# Nanobody substitutions against a DUF559 protein

The target is a DUF559 domain-containing protein from Rothia.

Target sequence: MADLVNPLSESAGESLVVYFLDEFGFPPCQQQVWVEGGGRRYRPDFMWPECMIILEFDGNIKYAGSNREQVFGQQNEREAWLRGRGYNVVRTNWHEVIYRPQLLAEKLKRAFASAGVYL

Starting nanobody, numbered sequentially along the chain: QVQLQESGGGLVQPGGSLRLSCAASGFTIRNRAMRWYRQAPGEEREFVAFILAGGDDTNYADSVKGRFTISRDNGKNTLYLQMNSLKPEDTAVYFCVALISVNSNSWGQGTQVTVSS

Predicted structure:
């Protein structure tokens, strides 16, 4: 298999984010949308394309001890590329969604407010 | 009805400057994210710059950073793009874009910028 991360774990994380967005009253997001440019393309975890907002589920905290710096390096490069395409990128992870959802909600509300959408 | 009208395009020599304007009507640009895009012939539309609703945060495509400045005048309901140190690669139709709702943008008609000796 090409994916070293447990597919059920990633699917559960995505489902948890979707439940969080609905519970806290955020607009429906899109998945499966590609961002393209400069001969590269990338499919963000969640996005609101018209607002230019991307919500990324960070590389797993479970895997931090073995590849944490490598994962963050890849995400920092990807984030910079997305910002160069005009996107506002918000990051989250398992711990935040489960245990600190109000912190995530505040971050995401600030992103929408920056776009002029007041939730 | 919501309208955006760009102006200020034209022919300029390499190294020159232009200032584009985008007059908005039917809505206020105050507290609204505004952007510039451009499209060269045969190319996809390309992000150039945005200014966020608070007016404090801006961002630029790497290809224009340091040369272009996005700004707005809420009193005149007008968005600006100051373009300095222009290069032939900047030749394109430039579009003003406003976020109208969470799922809707409004686009202007575009203004041609041509950088040529």
């Amino acid at each position: 298999m090409a994916d070293l991360v447990n597919p059920l774990s990633e699917s559960a994380g995505e489902s948890l984010v979707v439940y969080f967005l609905d519970e806290f009253g955020f607009p429906p997001c899109q998945q499966q949308v590609w961002v393209e440019g400069g001969g590269r393309r990338y499919r963000p975890d969640f996005m609101w394309p018209e607002c230019m907002i991307i919500l990324e589920f960070d590389g797993n905290i479970k895997y931090a001890g073995s590849n944490r710096e490598q994962v963050f390096g890849q995400q920092n490069e990807r984030e910079a590329w997305l910002r160069g395409r005009g996107y506002n990128v918000v990051r989250t992870n398992w711990h935040e969604v489960i245990y600190r959802p109000q912190l995530l909600a505040e971050k995401l509300k600030r992103a929408f407010a920056s776009a002029g959408v007041y939730l | 009805q919501v309208q955006l009208q760009e102006s200020g395009g034209g022919l300029v020599q390499p190294g020159g400057s232009l200032r584009l304007s985008c007059a908005a009507s039917g809505f206020t640009i105050r507290n609204r994210a505004m952007r510039w895009y451009r499209q060269a012939p045969g190319e996809e539309r390309e992000f150039v710059a945005f200014i966020l609703a608070g007016g404090d945060d801006t961002n630029y495509a790497d290809s224009v950073k340091g040369r272009f400045t996005i700004s707005r005048d809420n009193g005149k309901n007008t968005l600006y793009l100051q373009m300095n140190s222009l290069k032939p690669e900047d030749t394109a139709v430039y579009f003003c874009v406003a976020l109208i709702s969470v799922n809707s943008n409004s686009w202007g008609q575009g203004t041609q910028v041509t950088v040529s000796s």

All structures and binding effects described here are computed predictions, and none has been measured in an experiment.

Round 1. What does N31S do in the binder's CDR1 loop? Result: It is predicted to be harmless, with no real gain, so the starting nanobody remains the working design. Asn31 only grazes target Gly116 and Tyr118, and the shorter serine keeps just the faint contact with Gly116. So marginal a side chain probably has little to lose.

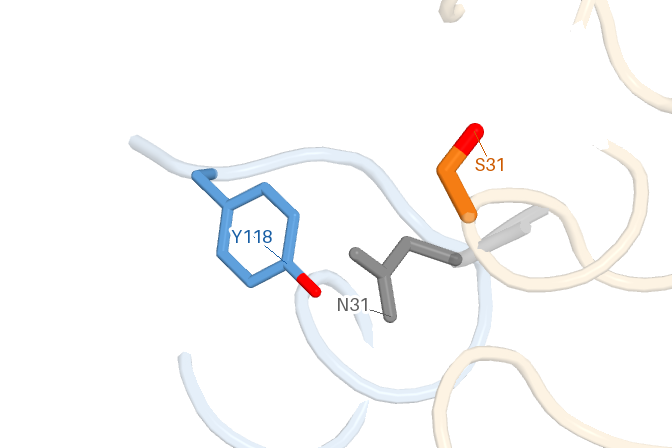
N31S beside target Tyr118, with the old side chain in gray, the new one in orange and the target in blue. Only one of the repeated predictions is pictured each time, with dashes for its possible hydrogen bonds; the description keeps to bonds found in a majority of the models.

Round 2. How does the binder fare with L99Y and N105R, both in CDR3? Result: Predicted affinity is far lower, and neither is kept. Leu99 rests against target Glu50, Cys51 and Ala115, while Asn105 hydrogen bonds to both the backbone and side chain of Glu50. The variant cannot be placed reliably on the target. Arginine might seem a natural partner for glutamate, but either larger side chain could crowd this patch.

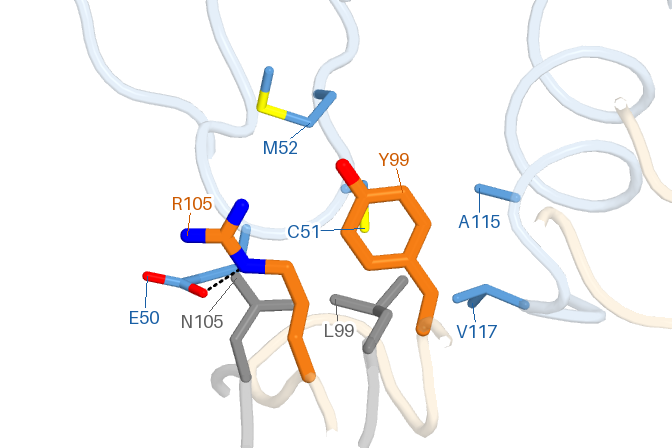
L99Y and N105R with target Glu50, Cys51, Met52, Ala115 and Val117.

Round 3. What if CDR3 becomes more hydrophobic through V102F and N105L? Result: The variant is a much poorer predicted binder and is dropped. Val102 lies against target Pro27 and Cys51, but no dependable structure shows where phenylalanine would go. Leucine cannot make the side-chain hydrogen bonds that Asn105 offers target Glu50, a plausible cost that cannot be separated from the effect of V102F.

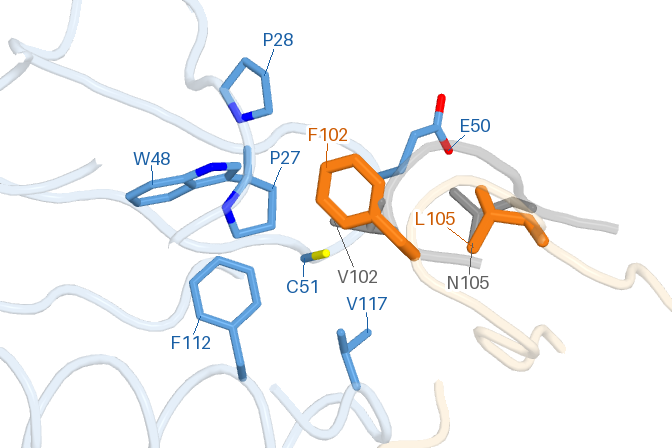
V102F and N105L among target residues including Pro27, Pro28, Glu50 and Cys51.

Round 4. What follows from A33S in CDR1 together with F50L in CDR2? Result: The pair is predicted to improve binding, and both enter the working design. Like alanine, Ser33 sits against target Ala115 and shares a backbone hydrogen bond with it. The binder's Phe50 presses on target Gly86, which leucine only brushes. Elsewhere, binder Asn105 settles against target Glu50, and binder Ala53 loses its packing against target Ser114. These small shifts do not clearly explain the gain or assign it to either substitution.

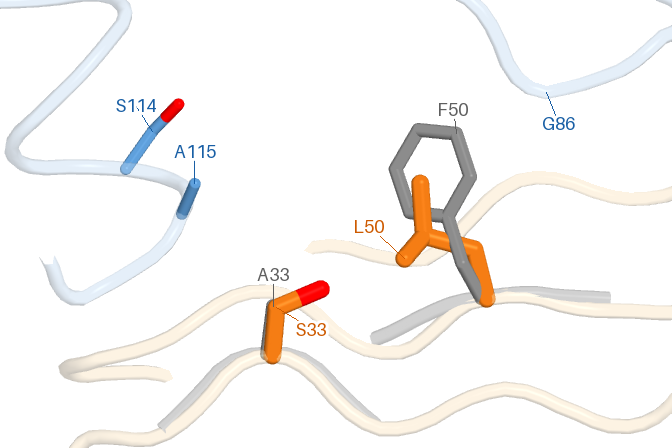
A33S and F50L with target Gly86, Ser114 and Ala115.

Round 5. What is the effect of reversing a CDR1 charge with R32E? Result: It is predicted to be very harmful, so Arg32 stays. The arginine hardly reaches target Ala115, yet the glutamate variant has no trustworthy bound arrangement. Direct contacts do not account for this. Arg32 may support the loop's shape or supply a favorable charge at longer range.

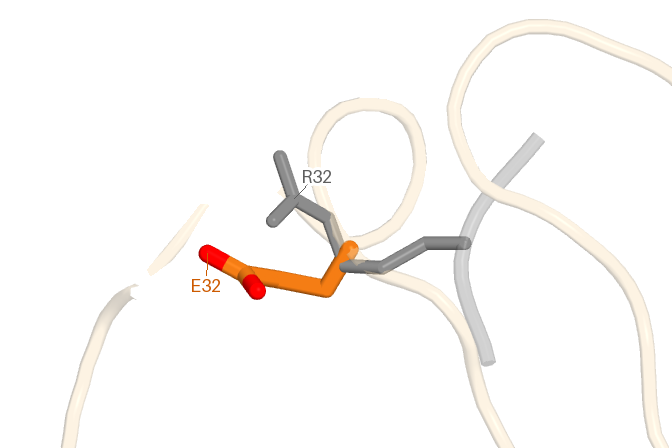
R32E, with no target residue near enough to be drawn.

Round 6. How do L99M and S104R in CDR3 compare with the working design? Result: The variant is far inferior by the score and is set aside. Leu99 fits against target Glu50, Cys51 and Ala115, whereas Ser104 only skims Glu50. The new contacts are too uncertain to describe. Flexible methionine may fill the site less well than branched leucine, or the long arginine may disturb the loop.

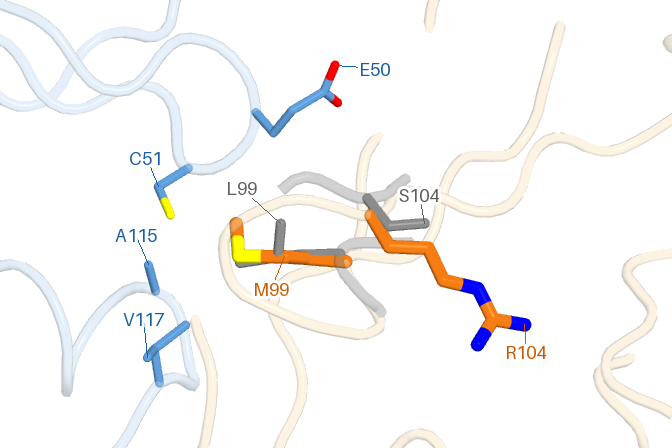
L99M and S104R near target Glu50, Cys51, Ala115 and Val117.

Round 7. What happens when R32S in CDR1 and L99A in CDR3 shorten two side chains? Result: Together they are predicted to impair binding severely, and both are discarded. No convincing complex emerges. Alanine would probably lose much of leucine's reach toward target Cys51 and its neighbors, but round 5 suggests that removing Arg32 could also be responsible.

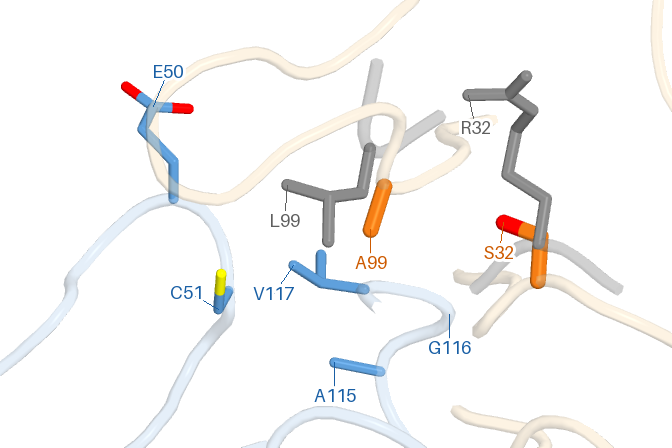
R32S and L99A, with target Glu50, Cys51, Ala115, Gly116 and Val117.

Round 8. What comes of S33A and R35Q in CDR1? Result: Predicted affinity is much lower, leaving the working design unchanged. In that design, Arg35 leans on target Met52 and hydrogen bonds to the backbone of target Glu50. The variant's placement is unresolved. S33A merely restores the starting residue, which makes the same contacts with target Ala115 as serine, so the shorter, uncharged Gln35 is the likelier cause.

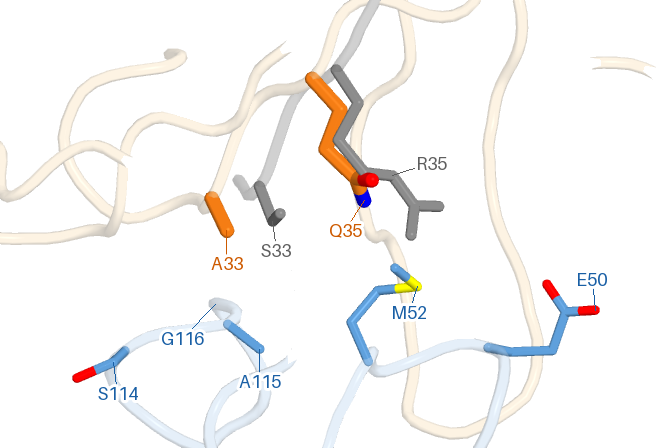
S33A and R35Q with target Glu50, Met52, Ser114, Ala115 and Gly116.

Round 9. What does trimming a CDR2 side chain with L52A do? Result: The variant is a better predicted binder and becomes the working design. Both leucine and alanine lie against target Ser114, so the contacts offer no clear explanation, although the gain belongs to this substitution alone. Leucine's extra hydrophobic bulk may be unnecessary beside a small polar residue.

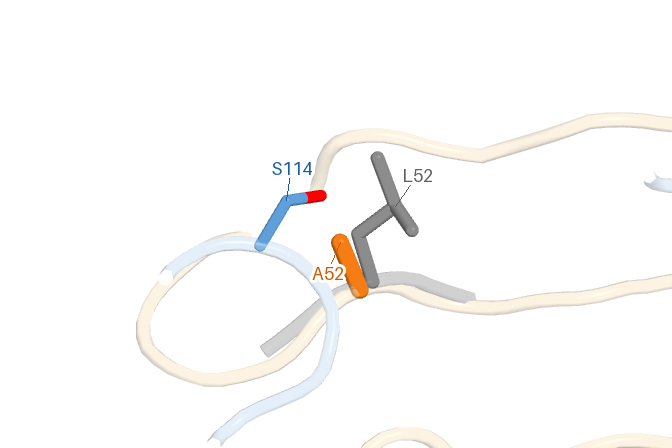
L52A next to target Ser114.

Round 10. How does the design respond to N31E in CDR1 and A53G in CDR2? Result: Predicted affinity is lower, and the pair is not carried forward. Glu31 turns a glancing contact with target Tyr118 into a hydrogen bond, and Gly53 retains alanine's backbone bond to target Ser114. The new bond may be outweighed by glycine's flexibility or by the cost of drawing a charged group away from water.

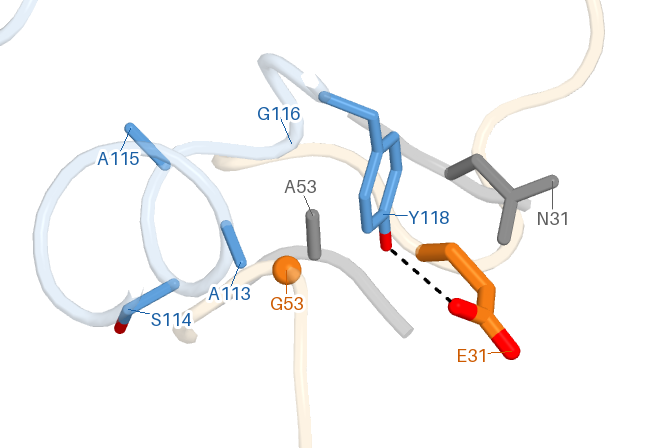
N31E and A53G beside target Ala113 through Gly116 and Tyr118.

Round 11. What about S33I in CDR1 combined with L99Y in CDR3? Result: This combination is predicted to be highly harmful and is rejected. Ser33 and Leu99 both touch target Ala115, so enlarging them adds bulk around the same small residue. Crowding is a reasonable guess, though the variant yields no reliable structure to confirm it.

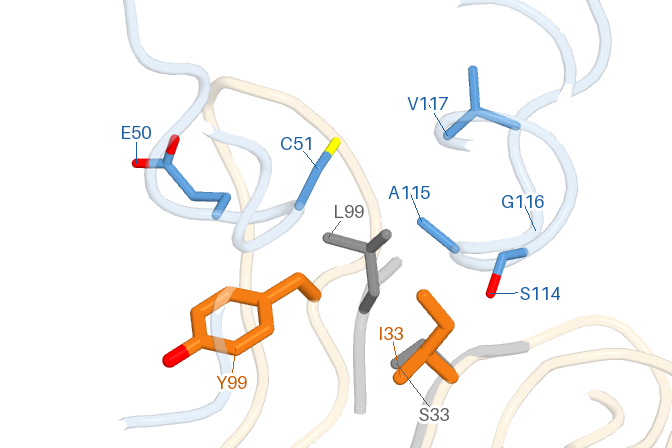
S33I and L99Y laid onto the earlier design's pose, near target Glu50, Cys51 and Ser114 through Val117.

Round 12. What does R35S in CDR1 do on its own? Result: It makes a far poorer predicted binder, and Arg35 is retained. The variant's position on the target is uncertain. Serine is presumably too short to lie along target Met52 and reach the backbone of target Glu50 as arginine does. Together with round 8, this suggests that the position needs arginine's length, its charged hydrogen-bonding tip, or both.

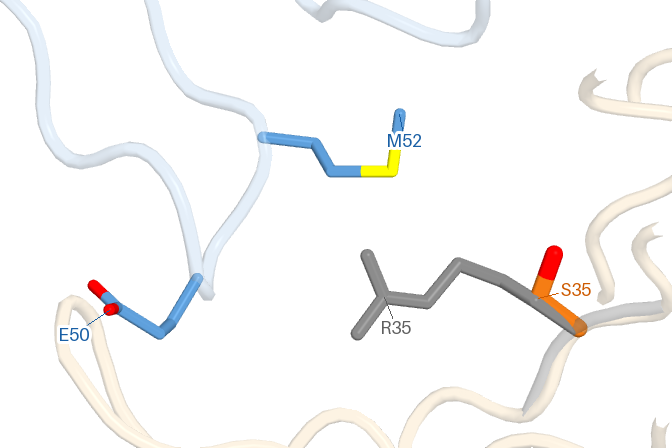
R35S superimposed on the earlier design's pose, with target Glu50 and Met52.

Round 13. What changes with L99I and V102Y in CDR3? Result: Predicted affinity is higher, and both join the working design. Ile99 keeps leucine's packing on target Cys51 but gives up that on Glu50 and Ala115. Tyr102 lies against target Pro27 and Pro28, where valine meets Pro27 and Cys51. Binder Arg35 moves its hydrogen bond from the target backbone at Glu50 to Gly86, and binder Asn105 trades packing on Glu50 for a bond to its backbone. Aromatic rings often stack well on prolines, which may help here, but neither substitution is tested alone.

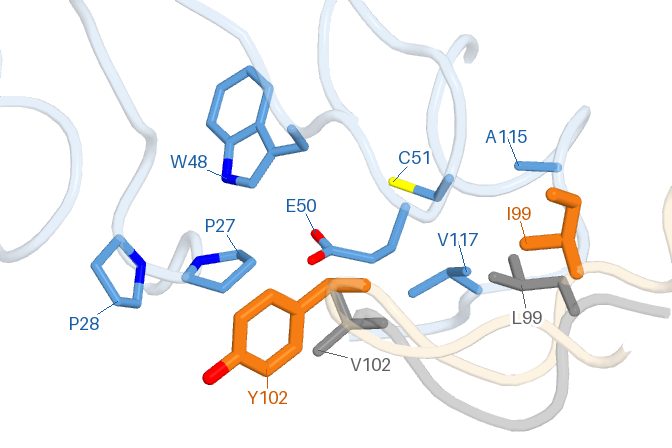
L99I and V102Y among target residues including Pro27, Pro28, Glu50, Cys51 and Ala115.

Round 14. Where do A53R in CDR2 and Y102I in CDR3 lead? Result: They are predicted to impair binding greatly, so neither is adopted. Arg53 keeps the backbone bond to target Ser114, spreads over Ser114, Gly116 and Tyr118, and hydrogen bonds to Tyr118. Ile102 still meets target Pro27 but exchanges Pro28 for Phe112 and Val117. These added contacts do not explain the outcome. Losing the ring over the prolines, or confining a charged arginine, may cost more than they return.

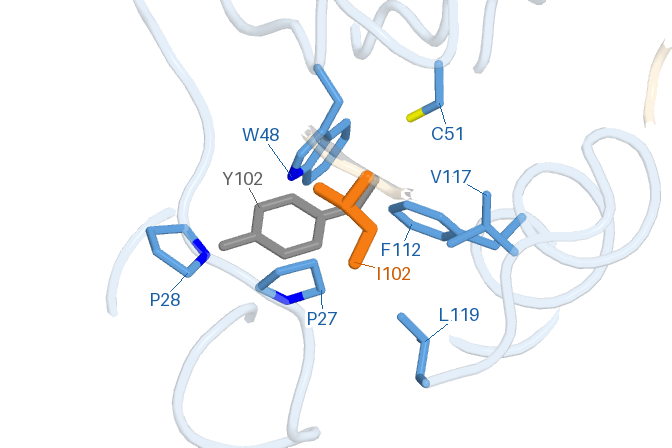
Y102I surrounded by target residues including Pro27, Pro28, Phe112 and Val117.

Round 15. How does A53S in CDR2 fare alongside the CDR3 reversion I99L? Result: The variant is inferior by the score, and the working design stands. Ser53 preserves the backbone bond to target Ser114 and adds a hydrogen bond to Tyr118. Leu99 regains target Glu50 and Ala115, while binder Ala52 and Tyr102 gain packing on target Ser114 and Val117, respectively. However, binder Arg35 switches from target Gly86 back to Glu50, and binder Asn105 loses its bond to the Glu50 backbone. This reversal hints that Ile99 supports the hydrogen bonds of round 13, though Ser53 may share in the loss.

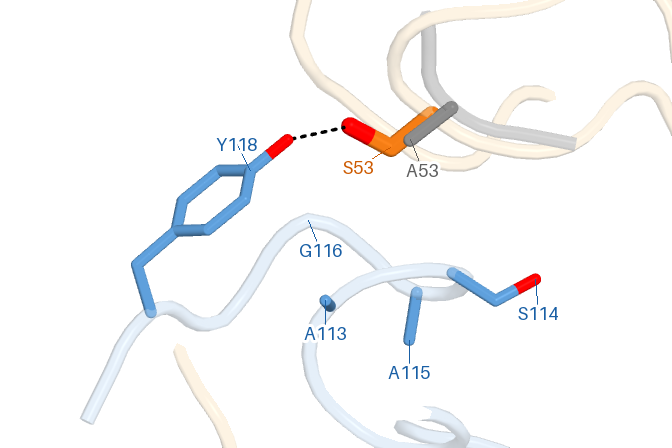
A53S with target Ala113 through Gly116 and Tyr118.

Round 16. What does an aromatic ring in CDR1, from S33F, bring? Result: Predicted affinity is far lower, so Ser33 remains. Phe33 keeps the backbone bond and packing with target Ala115 and also reaches target Met52. Binder Leu50 and Asn105 gain packing on target Gly86 and Glu50, respectively, but binder Arg35 loses its bond to the Gly86 backbone. The ring may intrude on the space Arg35 uses beside Met52.

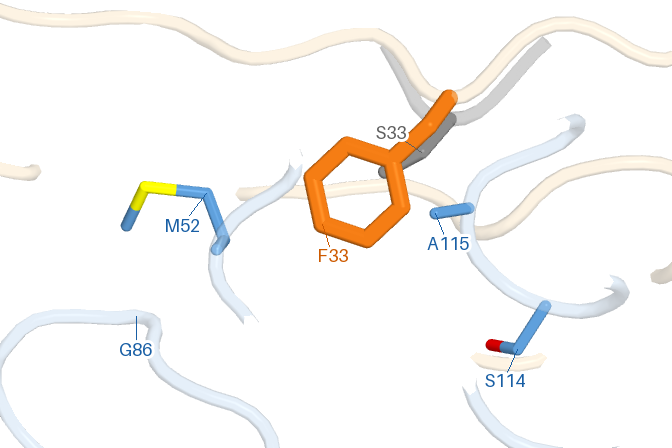
S33F near target Met52, Gly86, Ser114 and Ala115.

Round 17. What is the effect of Y102L with S104P in CDR3? Result: The pair is predicted to be strongly harmful and is not kept. Tyr102 covers target Pro27 and Pro28, and Ser104 makes only slight contact with target Glu50. No credible binding geometry is found for the variant. Leucine lacks tyrosine's flat ring, while proline restricts the backbone and removes a hydrogen-bond donor, so either could unsettle the loop.

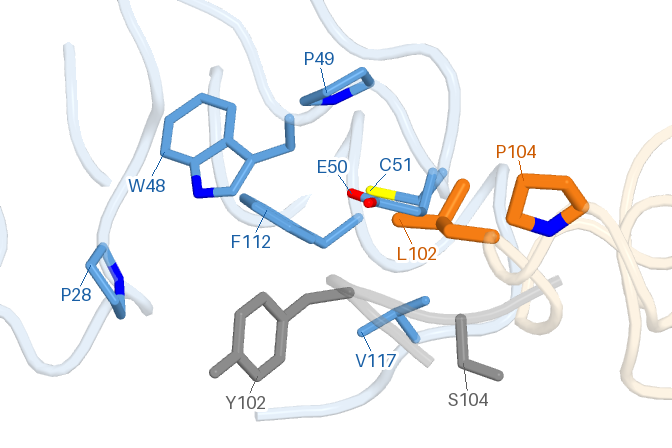
Y102L and S104P laid onto the earlier design's pose, with target residues including Pro28, Trp48, Pro49 and Glu50.

The best design overall is the working design from round 13, carrying A33S, F50L, L52A, L99I and V102Y. It is a far better predicted binder than the starting nanobody, and its interface is modelled with confidence.

Final sequence: QVQLQESGGGLVQPGGSLRLSCAASGFTIRNRSMRWYRQAPGEEREFVALIAAGGDDTNYADSVKGRFTISRDNGKNTLYLQMNSLKPEDTAVYFCVAIISYNSNSWGQGTQVTVSS

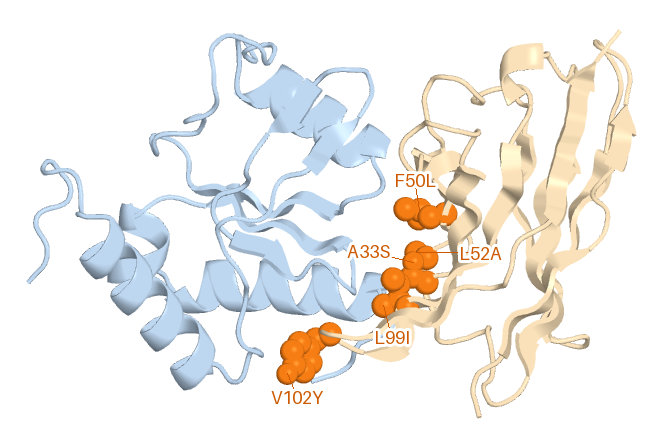
The whole final complex, with the target in pale blue, the binder in pale orange and the side chains that differ from the start as orange spheres.

The predictions favor a binder that hydrogen bonds to this target's backbone. Binder Ser33 and Ala53 pair their own backbones with target Ala115 and Ser114, while binder Arg35, Asn59 and Asn105 bond to the target backbone at Gly86, Arg83 and Glu50, respectively. In the binder's framework, Phe47 rests on target Arg85 and Gly86, and Glu44 bonds to the backbone of target Gly37 while lying against the like-charged Glu36. Binder positions 44, 47 and 59 are never varied, so their preferences are unknown.

For the binder's side chains, the predictions favor a small residue at 33, alanine at 52 and 53, and arginine at both 32 and 35, the latter lying along target Met52. Leucine at 50 is favored in company with Ser33. In CDR3, they favor a branched aliphatic residue at 99 against target Cys51, best as isoleucine paired with Tyr102 over target Pro27 and Pro28, along with asparagine at 105.

The clearest things to avoid, each predicted to be very harmful alone, are glutamate at 32, phenylalanine at 33 and serine at 35. Tyrosine, methionine or alanine at 99, and replacements for Ala53, Tyr102, Ser104 or Asn105, are also disfavored, though only on the evidence of paired substitutions. Extra contacts are no guarantee of higher predicted affinity: every variant that gains a hydrogen bond to target Tyr118 is a poorer predicted binder than the design it comes from.